# Nanobody replacements against a DUF7166 domain-containing protein

The starting design is a nanobody (VHH) of 126 residues with no reliably predicted position on its target, a DUF7166 domain-containing protein. All structures and binding outcomes here are computed, not measured.

Target sequence: MEQEQKDVIQDIYTTLGTTVGDKATEYEHHFKEGHNEWTETVNREEHLQAMIEWAIQQIENNFDGVK

Starting nanobody: QVQLVESGGGSVQAGGSLRLSCAASGNISSIYLMGWFRQAPGKEREGVAALRTRSGRTYYADSVKGRFTVSLDNAKNTVYLQMNSLKPEDTALYYCAASRWYGADLFYEGGRVNYWGQGTQVTVSA

The predicted pose of the binder on its target:
């Protein structure tokens, strides 16, 4: 396994671990669409969904044969 | 677990209007994105209009901006596409789409559609 791939796995592990422990009721998420940027306050359900999506995208973008 | 049923398609002359409806049923509580795609013969399916169900923020393809309006009736769990100033190039099979992906961009970053309708034909004659 290449070092870059190990770094990605570590990043996912640490980020999801932080997500499990960060038990708030509201979170701020940054969004961008074209040239527009905005922030939305999201609940924990939305936050967890977004973090899971982020992890999946890291795997797809950095490891062949997964997608 | 989610069914999407489109209606309202048909034939009109250029300059006319149509209103498409998409009724959603089933386990819809965590649908974050709803919208419309279209596919003309020999072309790839393309995004037309979409909205984020929680915030109401809407998105449009450049080719339909100012002519089409997407909206959601939460009481009926129905998304609409009001199509005005129709052109022959709007002729296509129009699909309702829904996604449980929260952070995905339905159009630009390979958005992730979980449920498709069967499609409704729109034909615009010159």

Residues are numbered sequentially along each chain, not by an antibody scheme. Each variant is made from, and compared with, the best design so far, called the template. Replacements are always in the nanobody, within its binding loops CDR1, CDR2 and CDR3.

## Trp101→His + Tyr102→Ala

Two neighboring CDR3 aromatics, neither with known contacts, give way to smaller residues. The variant is predicted to bind worse and has no settled pose. Lost nonpolar surface may matter, but the two effects cannot be separated.

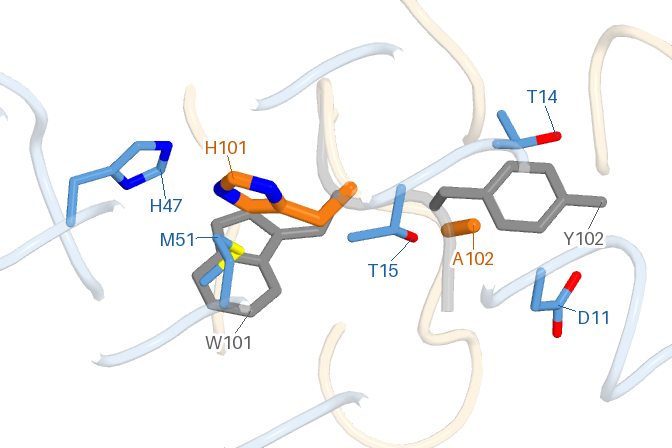
Trp101→His + Tyr102→Ala near target Asp11, Thr14, Thr15, His47 and Met51, with the old binder laid onto the new pose (old side chains gray, new orange, target residues blue). Dashes in these pictures mark polar contacts in a single prediction; a bond that most other predictions lack is treated as absent in the text.

## Arg54→Ala

This replacement removes a long, positive CDR2 side chain with no assigned partner. It is expected to hurt. The pose stays uncertain, though losing a positive charge is plausibly costly against such an acidic target.

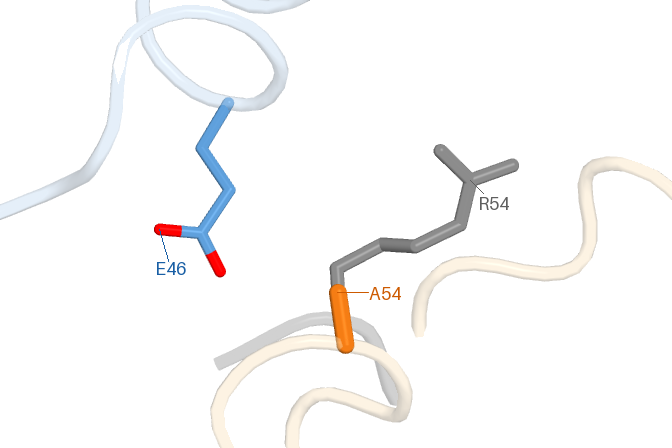
Arg54→Ala near target Glu46, with the old binder laid onto the new pose.

## Arg54→Lys + Trp101→Leu

Lysine keeps the charge in CDR2, and leucine keeps CDR3 position 101 hydrophobic. Neither original residue has established contacts. Predicted binding is reduced. No dependable pose emerges, and either replacement could be responsible.

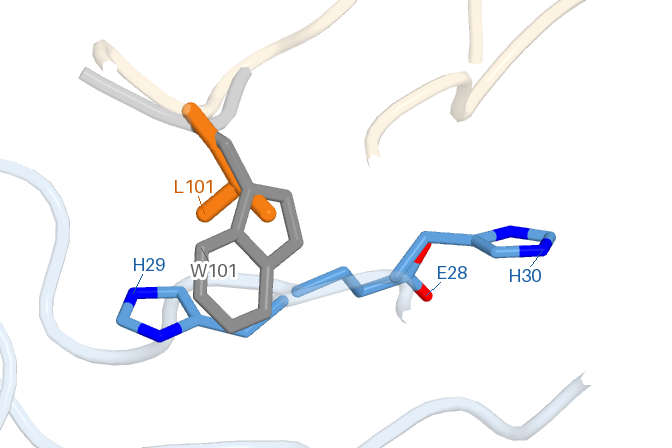
Trp101→Leu near target Glu28, His29 and His30, with the old binder laid onto the new pose.

## Tyr59→Phe

Tyr59 in CDR2, whose partners are unknown, loses its hydroxyl. Predicted binding is essentially unchanged. Phe59 lies against target Glu33 and Trp38, but this packing evidently brings no clear advantage, and the template stays.

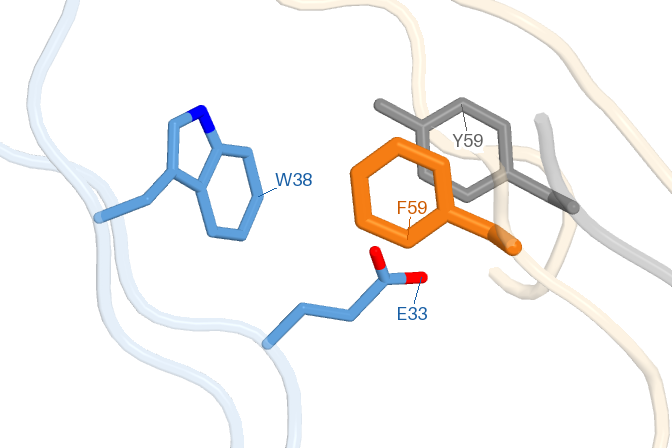
Tyr59→Phe with target Glu33 and Trp38.

## Tyr59→Ile

The same unplaced tyrosine becomes a branched aliphatic residue. The variant is about level with the template by the score. Ile59 keeps no consistent contact with the target, so the ring seems dispensable at this stage.

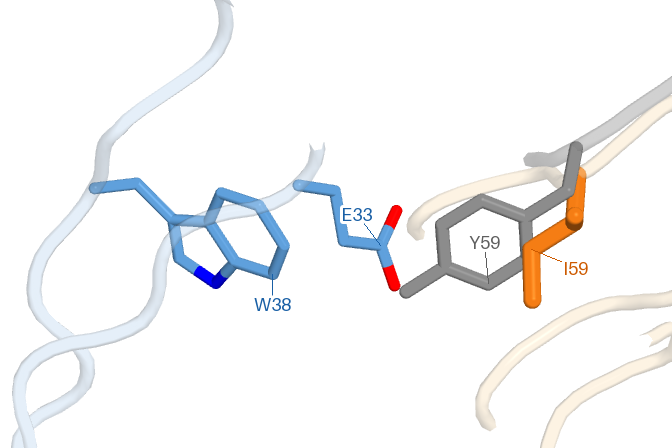
Tyr59→Ile with target Glu33 and Trp38.

## Tyr59→Glu + Arg112→Leu

CDR2 gains a negative charge and CDR3 loses a positive one, at positions without defined contacts. Together the replacements are predicted to destabilize the complex. The pose is unresolved, but both make the nanobody more negative, which may suit an acidic target poorly.

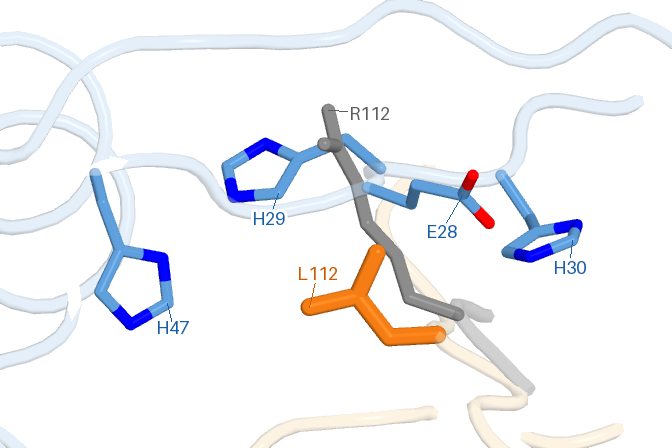
Arg112→Leu near target Glu28, His29, His30 and His47, with the old binder laid onto the new pose.

## Ser30→Met

A small polar CDR1 residue with no known partner becomes long and hydrophobic. The variant is inferior by the score. It too lacks a reliable pose, so contacts offer no explanation.

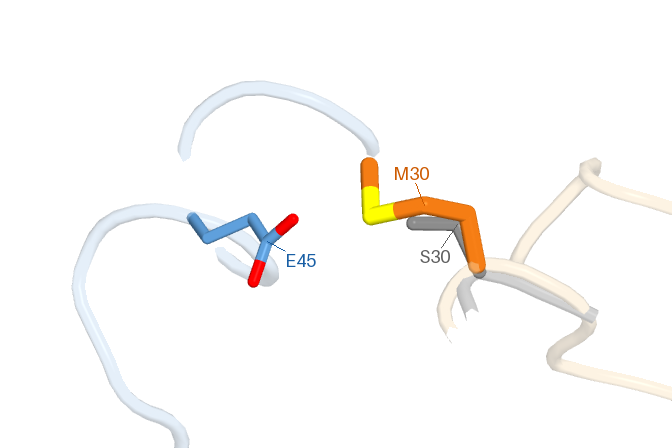
Ser30→Met near target Glu45.

## Arg57→Met

Methionine keeps much of the length of this CDR2 arginine, as yet unplaced, but drops its charge. Predicted binding is reduced. Placement remains doubtful, and weaker attraction to the acidic target is only a possible cause.

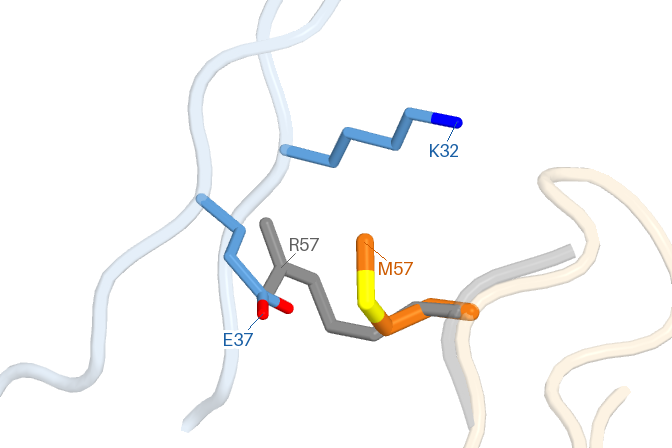
Arg57→Met near target Lys32 and Glu37, with the old binder laid onto the new pose.

## Tyr59→Met

A flexible, nonpolar chain replaces Tyr59, which has no defined contacts in the template. This is expected neither to help nor to hurt, and the pose is still uncertain. The three hydrophobic replacements tried here thus fare alike.

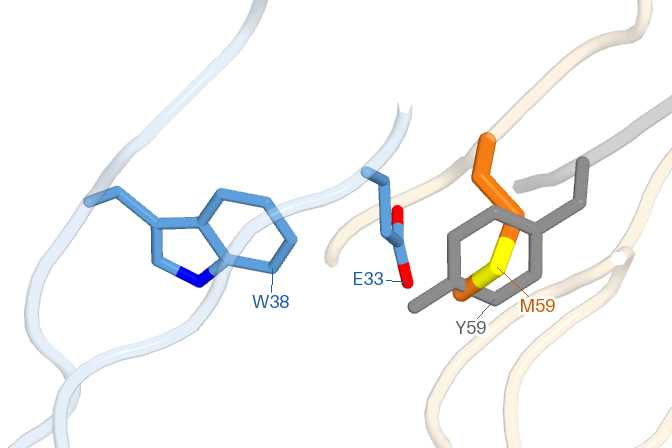
Tyr59→Met with target Glu33 and Trp38.

## Tyr108→Leu

Leucine replaces a CDR3 tyrosine with no identified partner. Predicted binding stays about the same. Leu108 makes no lasting contact with the target, suggesting that the position contributes little.

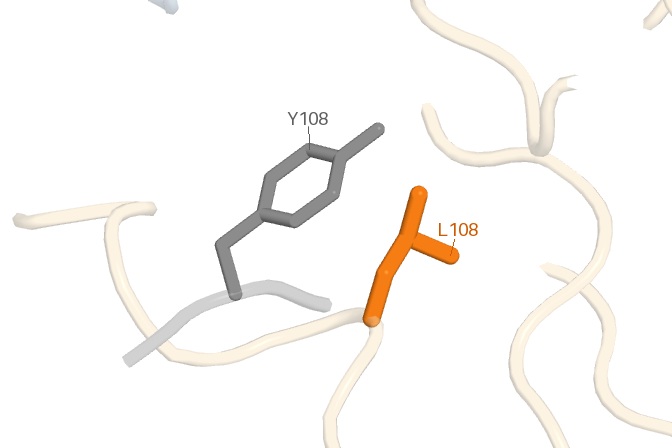
Tyr108→Leu, with the old binder laid onto the new pose and no target residue close enough to draw.

## Tyr102→Gly

Tyr102, also without established contacts, loses its whole side chain. The variant is predicted to bind worse and finds no definite position. Glycine removes packing surface and can loosen a loop, and either might contribute.

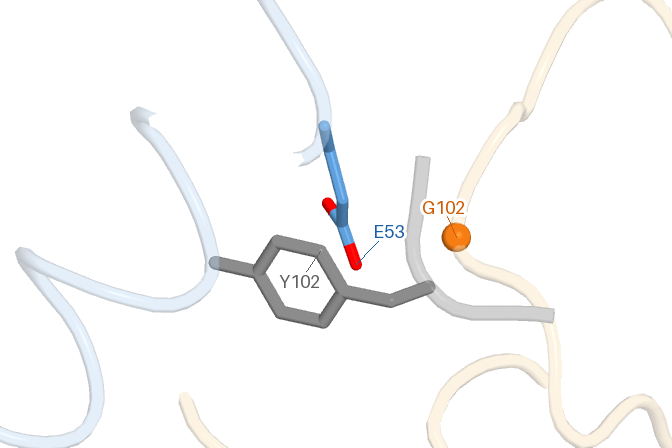
Tyr102→Gly near target Glu53, with the old binder laid onto the new pose.

## Tyr102→Phe

Here the same unplaced tyrosine keeps its ring and loses only the hydroxyl. Predicted binding is improved, and the variant becomes the template.

The nanobody now has a defined pose. Phe102 packs against target Phe31, Val42, Glu46 and Gln49, and its backbone forms a hydrogen bond to Glu53. The side chain thus sits between a target strand and a helix. This site probably favors nonpolar bulk: glycine supplies none, while tyrosine brings a hydroxyl that is costly to bury without a partner.

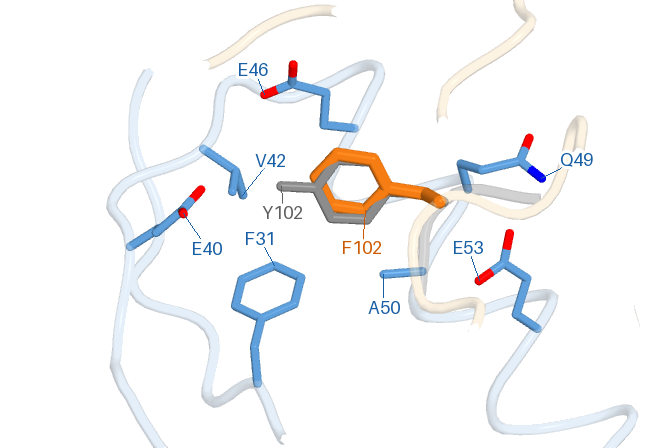
Tyr102→Phe with target Phe31, Val42, Glu46, Gln49 and Glu53.

## Arg52→Leu + Arg57→Met

In the new template, these CDR2 arginines rest on aromatic residues of the target's strands, Arg52 on Phe31 and Arg57 on Trp38. Replacing both is predicted to destabilize the complex severely.

The defined pose is lost. Arginine can lie flat on an aromatic ring while also complementing nearby acids, a combination that leucine and methionine lack. Arg57→Met alone was unfavorable earlier, but each replacement's share here is unknown.

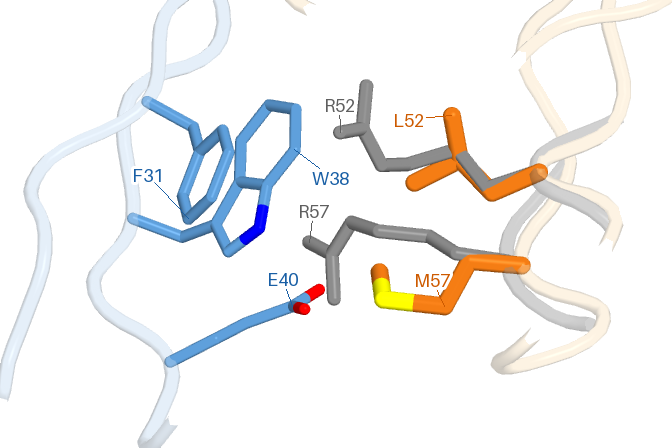
Arg52→Leu + Arg57→Met near target Phe31, Trp38 and Glu40, with the variant laid onto the earlier design's pose.

## Phe102→Arg

A charged side chain replaces the ring that contacts target Phe31, Val42, Glu46 and Gln49. The variant is inferior by the score and can no longer be placed reliably. Despite the glutamates nearby, this spot appears to need nonpolar packing more than positive charge.

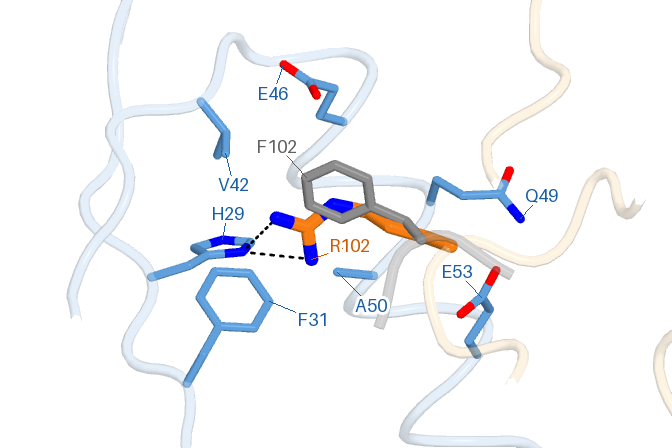
Phe102→Arg with target Phe31, Val42, Glu46, Gln49 and Glu53.

## Arg100→Ser

Arg100 in CDR3 only grazes target Gln49 and Glu53. Shortening it to serine is expected to hurt greatly, and the pose becomes uncertain. Such slight contacts do not explain the loss; the arginine may support the loop's shape or provide longer-range attraction.

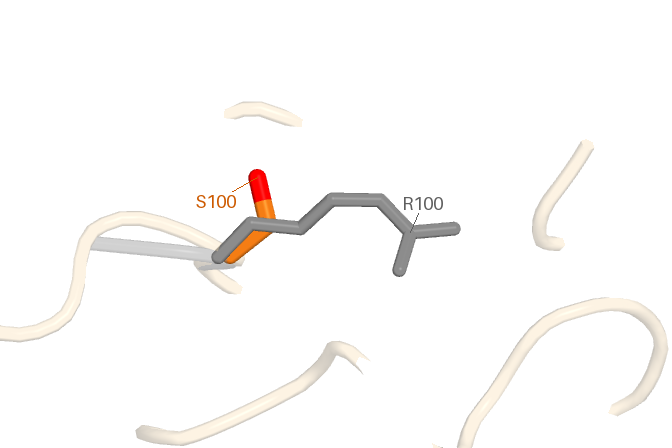
Arg100→Ser, with the variant laid onto the earlier design's pose and no target residue close enough to draw.

## Tyr32→Met

Methionine replaces the CDR1 tyrosine that leans on Gln49 in the target helix. The variant is predicted to bind worse, with no dependable pose. A flat, rigid ring may cover the glutamine better than a flexible chain does.

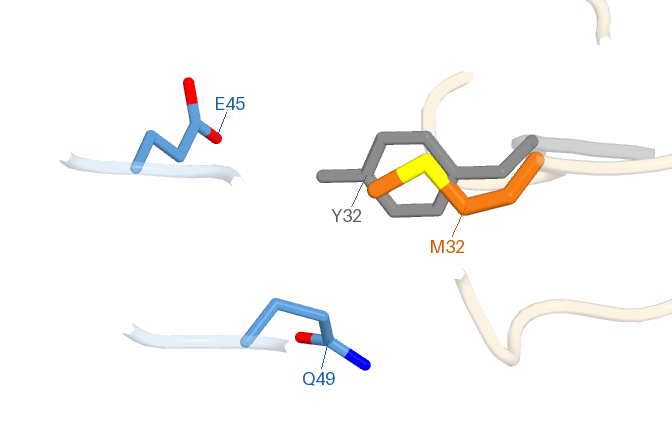
Tyr32→Met with target Glu45 and Gln49.

## Tyr59→Asn

In this template, Tyr59 packs against target Glu33 and Trp38. Asparagine puts a short, neutral amide in its place. The variant is far superior by the score and is carried forward.

Asn59 forms hydrogen bonds with target Glu33 and Asn36 and packs against both. Nanobody Arg52 shifts from target Phe31 to Trp38. In CDR3, Asp105 gains a hydrogen bond to the backbone of target Gly34, and Phe107 settles against that glycine.

The amide probably matches this polar end of the strands, and its small size may let the loops approach more closely. Phenylalanine, isoleucine and methionine cannot make those side-chain hydrogen bonds, although they were tried on a different template.

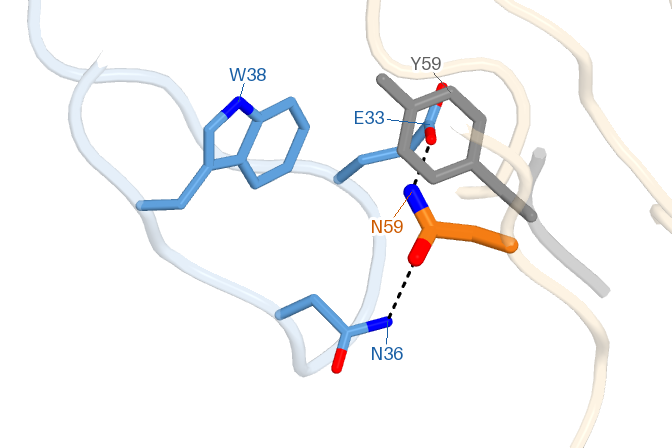
Tyr59→Asn with target Glu33, Asn36 and Trp38.

## Leu33→Val + Phe102→Ile

Nanobody Leu33 in CDR1 just brushes target Glu33. Phe102 now packs on target Phe31, Val42 and Glu46, with its backbone bonded to Glu53. Both become smaller, β-branched residues. The pair is predicted to stabilize the complex, and the variant becomes the template.

Val33 remains marginal to the interface. Ile102 keeps Phe31, Glu46 and the backbone bond, gives up Val42, and adds Gln49 and Ala50. Nanobody Ser55 gains a hydrogen bond to target Glu40, and the backbone of Arg100 gains one to Gln49. Isoleucine may fit more snugly against the helix, showing that a ring is not required, but neither replacement is tested alone.

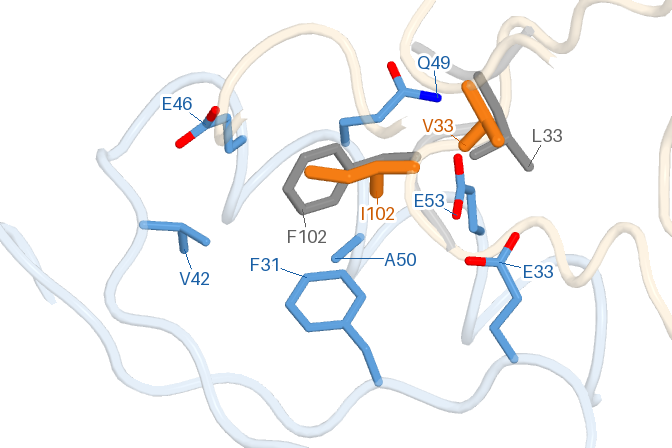
Leu33→Val + Phe102→Ile with target Phe31, Glu33, Val42, Glu46, Gln49, Ala50 and Glu53.

## The resulting design

The best design overall carries Leu33→Val + Tyr59→Asn + Tyr102→Ile. It is predicted to bind far better than the start, and its interface is modelled with confidence.

Final nanobody: QVQLVESGGGSVQAGGSLRLSCAASGNISSIYVMGWFRQAPGKEREGVAALRTRSGRTNYADSVKGRFTVSLDNAKNTVYLQMNSLKPEDTALYYCAASRWIGADLFYEGGRVNYWGQGTQVTVSA

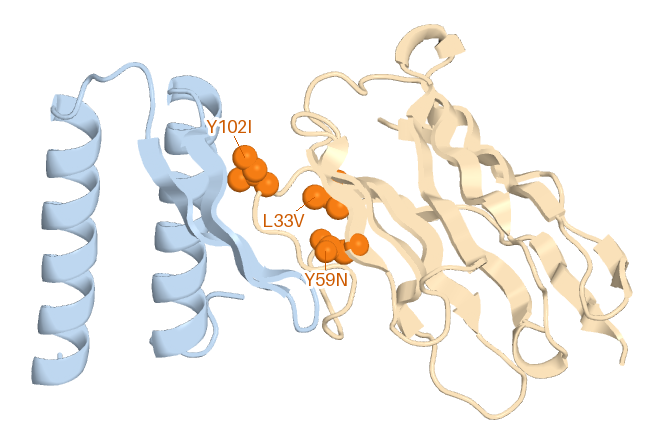
The whole final complex, with the target pale blue, the nanobody pale orange and side chains that differ from the start as orange spheres.

## What this target wants from a binder

The predictions favor a substantial nonpolar side chain at nanobody position 102, phenylalanine or isoleucine, between target Phe31 and the helix. Backbone hydrogen bonds from nanobody residues 102 and 103 to target Glu53, and from 100 to Gln49, hold CDR3 alongside. Nanobody Trp101 covers target Glu53 and Ile56, while Tyr32 rests on Gln49.

At the strands and their connecting loop, they favor a small amide at position 59, bonding to target Glu33 and Asn36. Nanobody Asp105 and Phe107 engage target Gly34, and Ser55 bonds to Glu40.

Around these sites, the modelled interface pairs arginines with the target's acids: nanobody Arg52 with Glu33, Arg54 with Glu45 and Glu46, and Arg112 with Glu60. Arg52 and Arg57 also pack on target Trp38.

The predictions argue against removing these arginines, although Arg52 and Arg112 are changed only in combinations. They also disfavor serine at 100, methionine at 30 or 32, and glycine or arginine at 102. Even on this acidic target, positive charge is favored around the nonpolar contact at 102 rather than within it.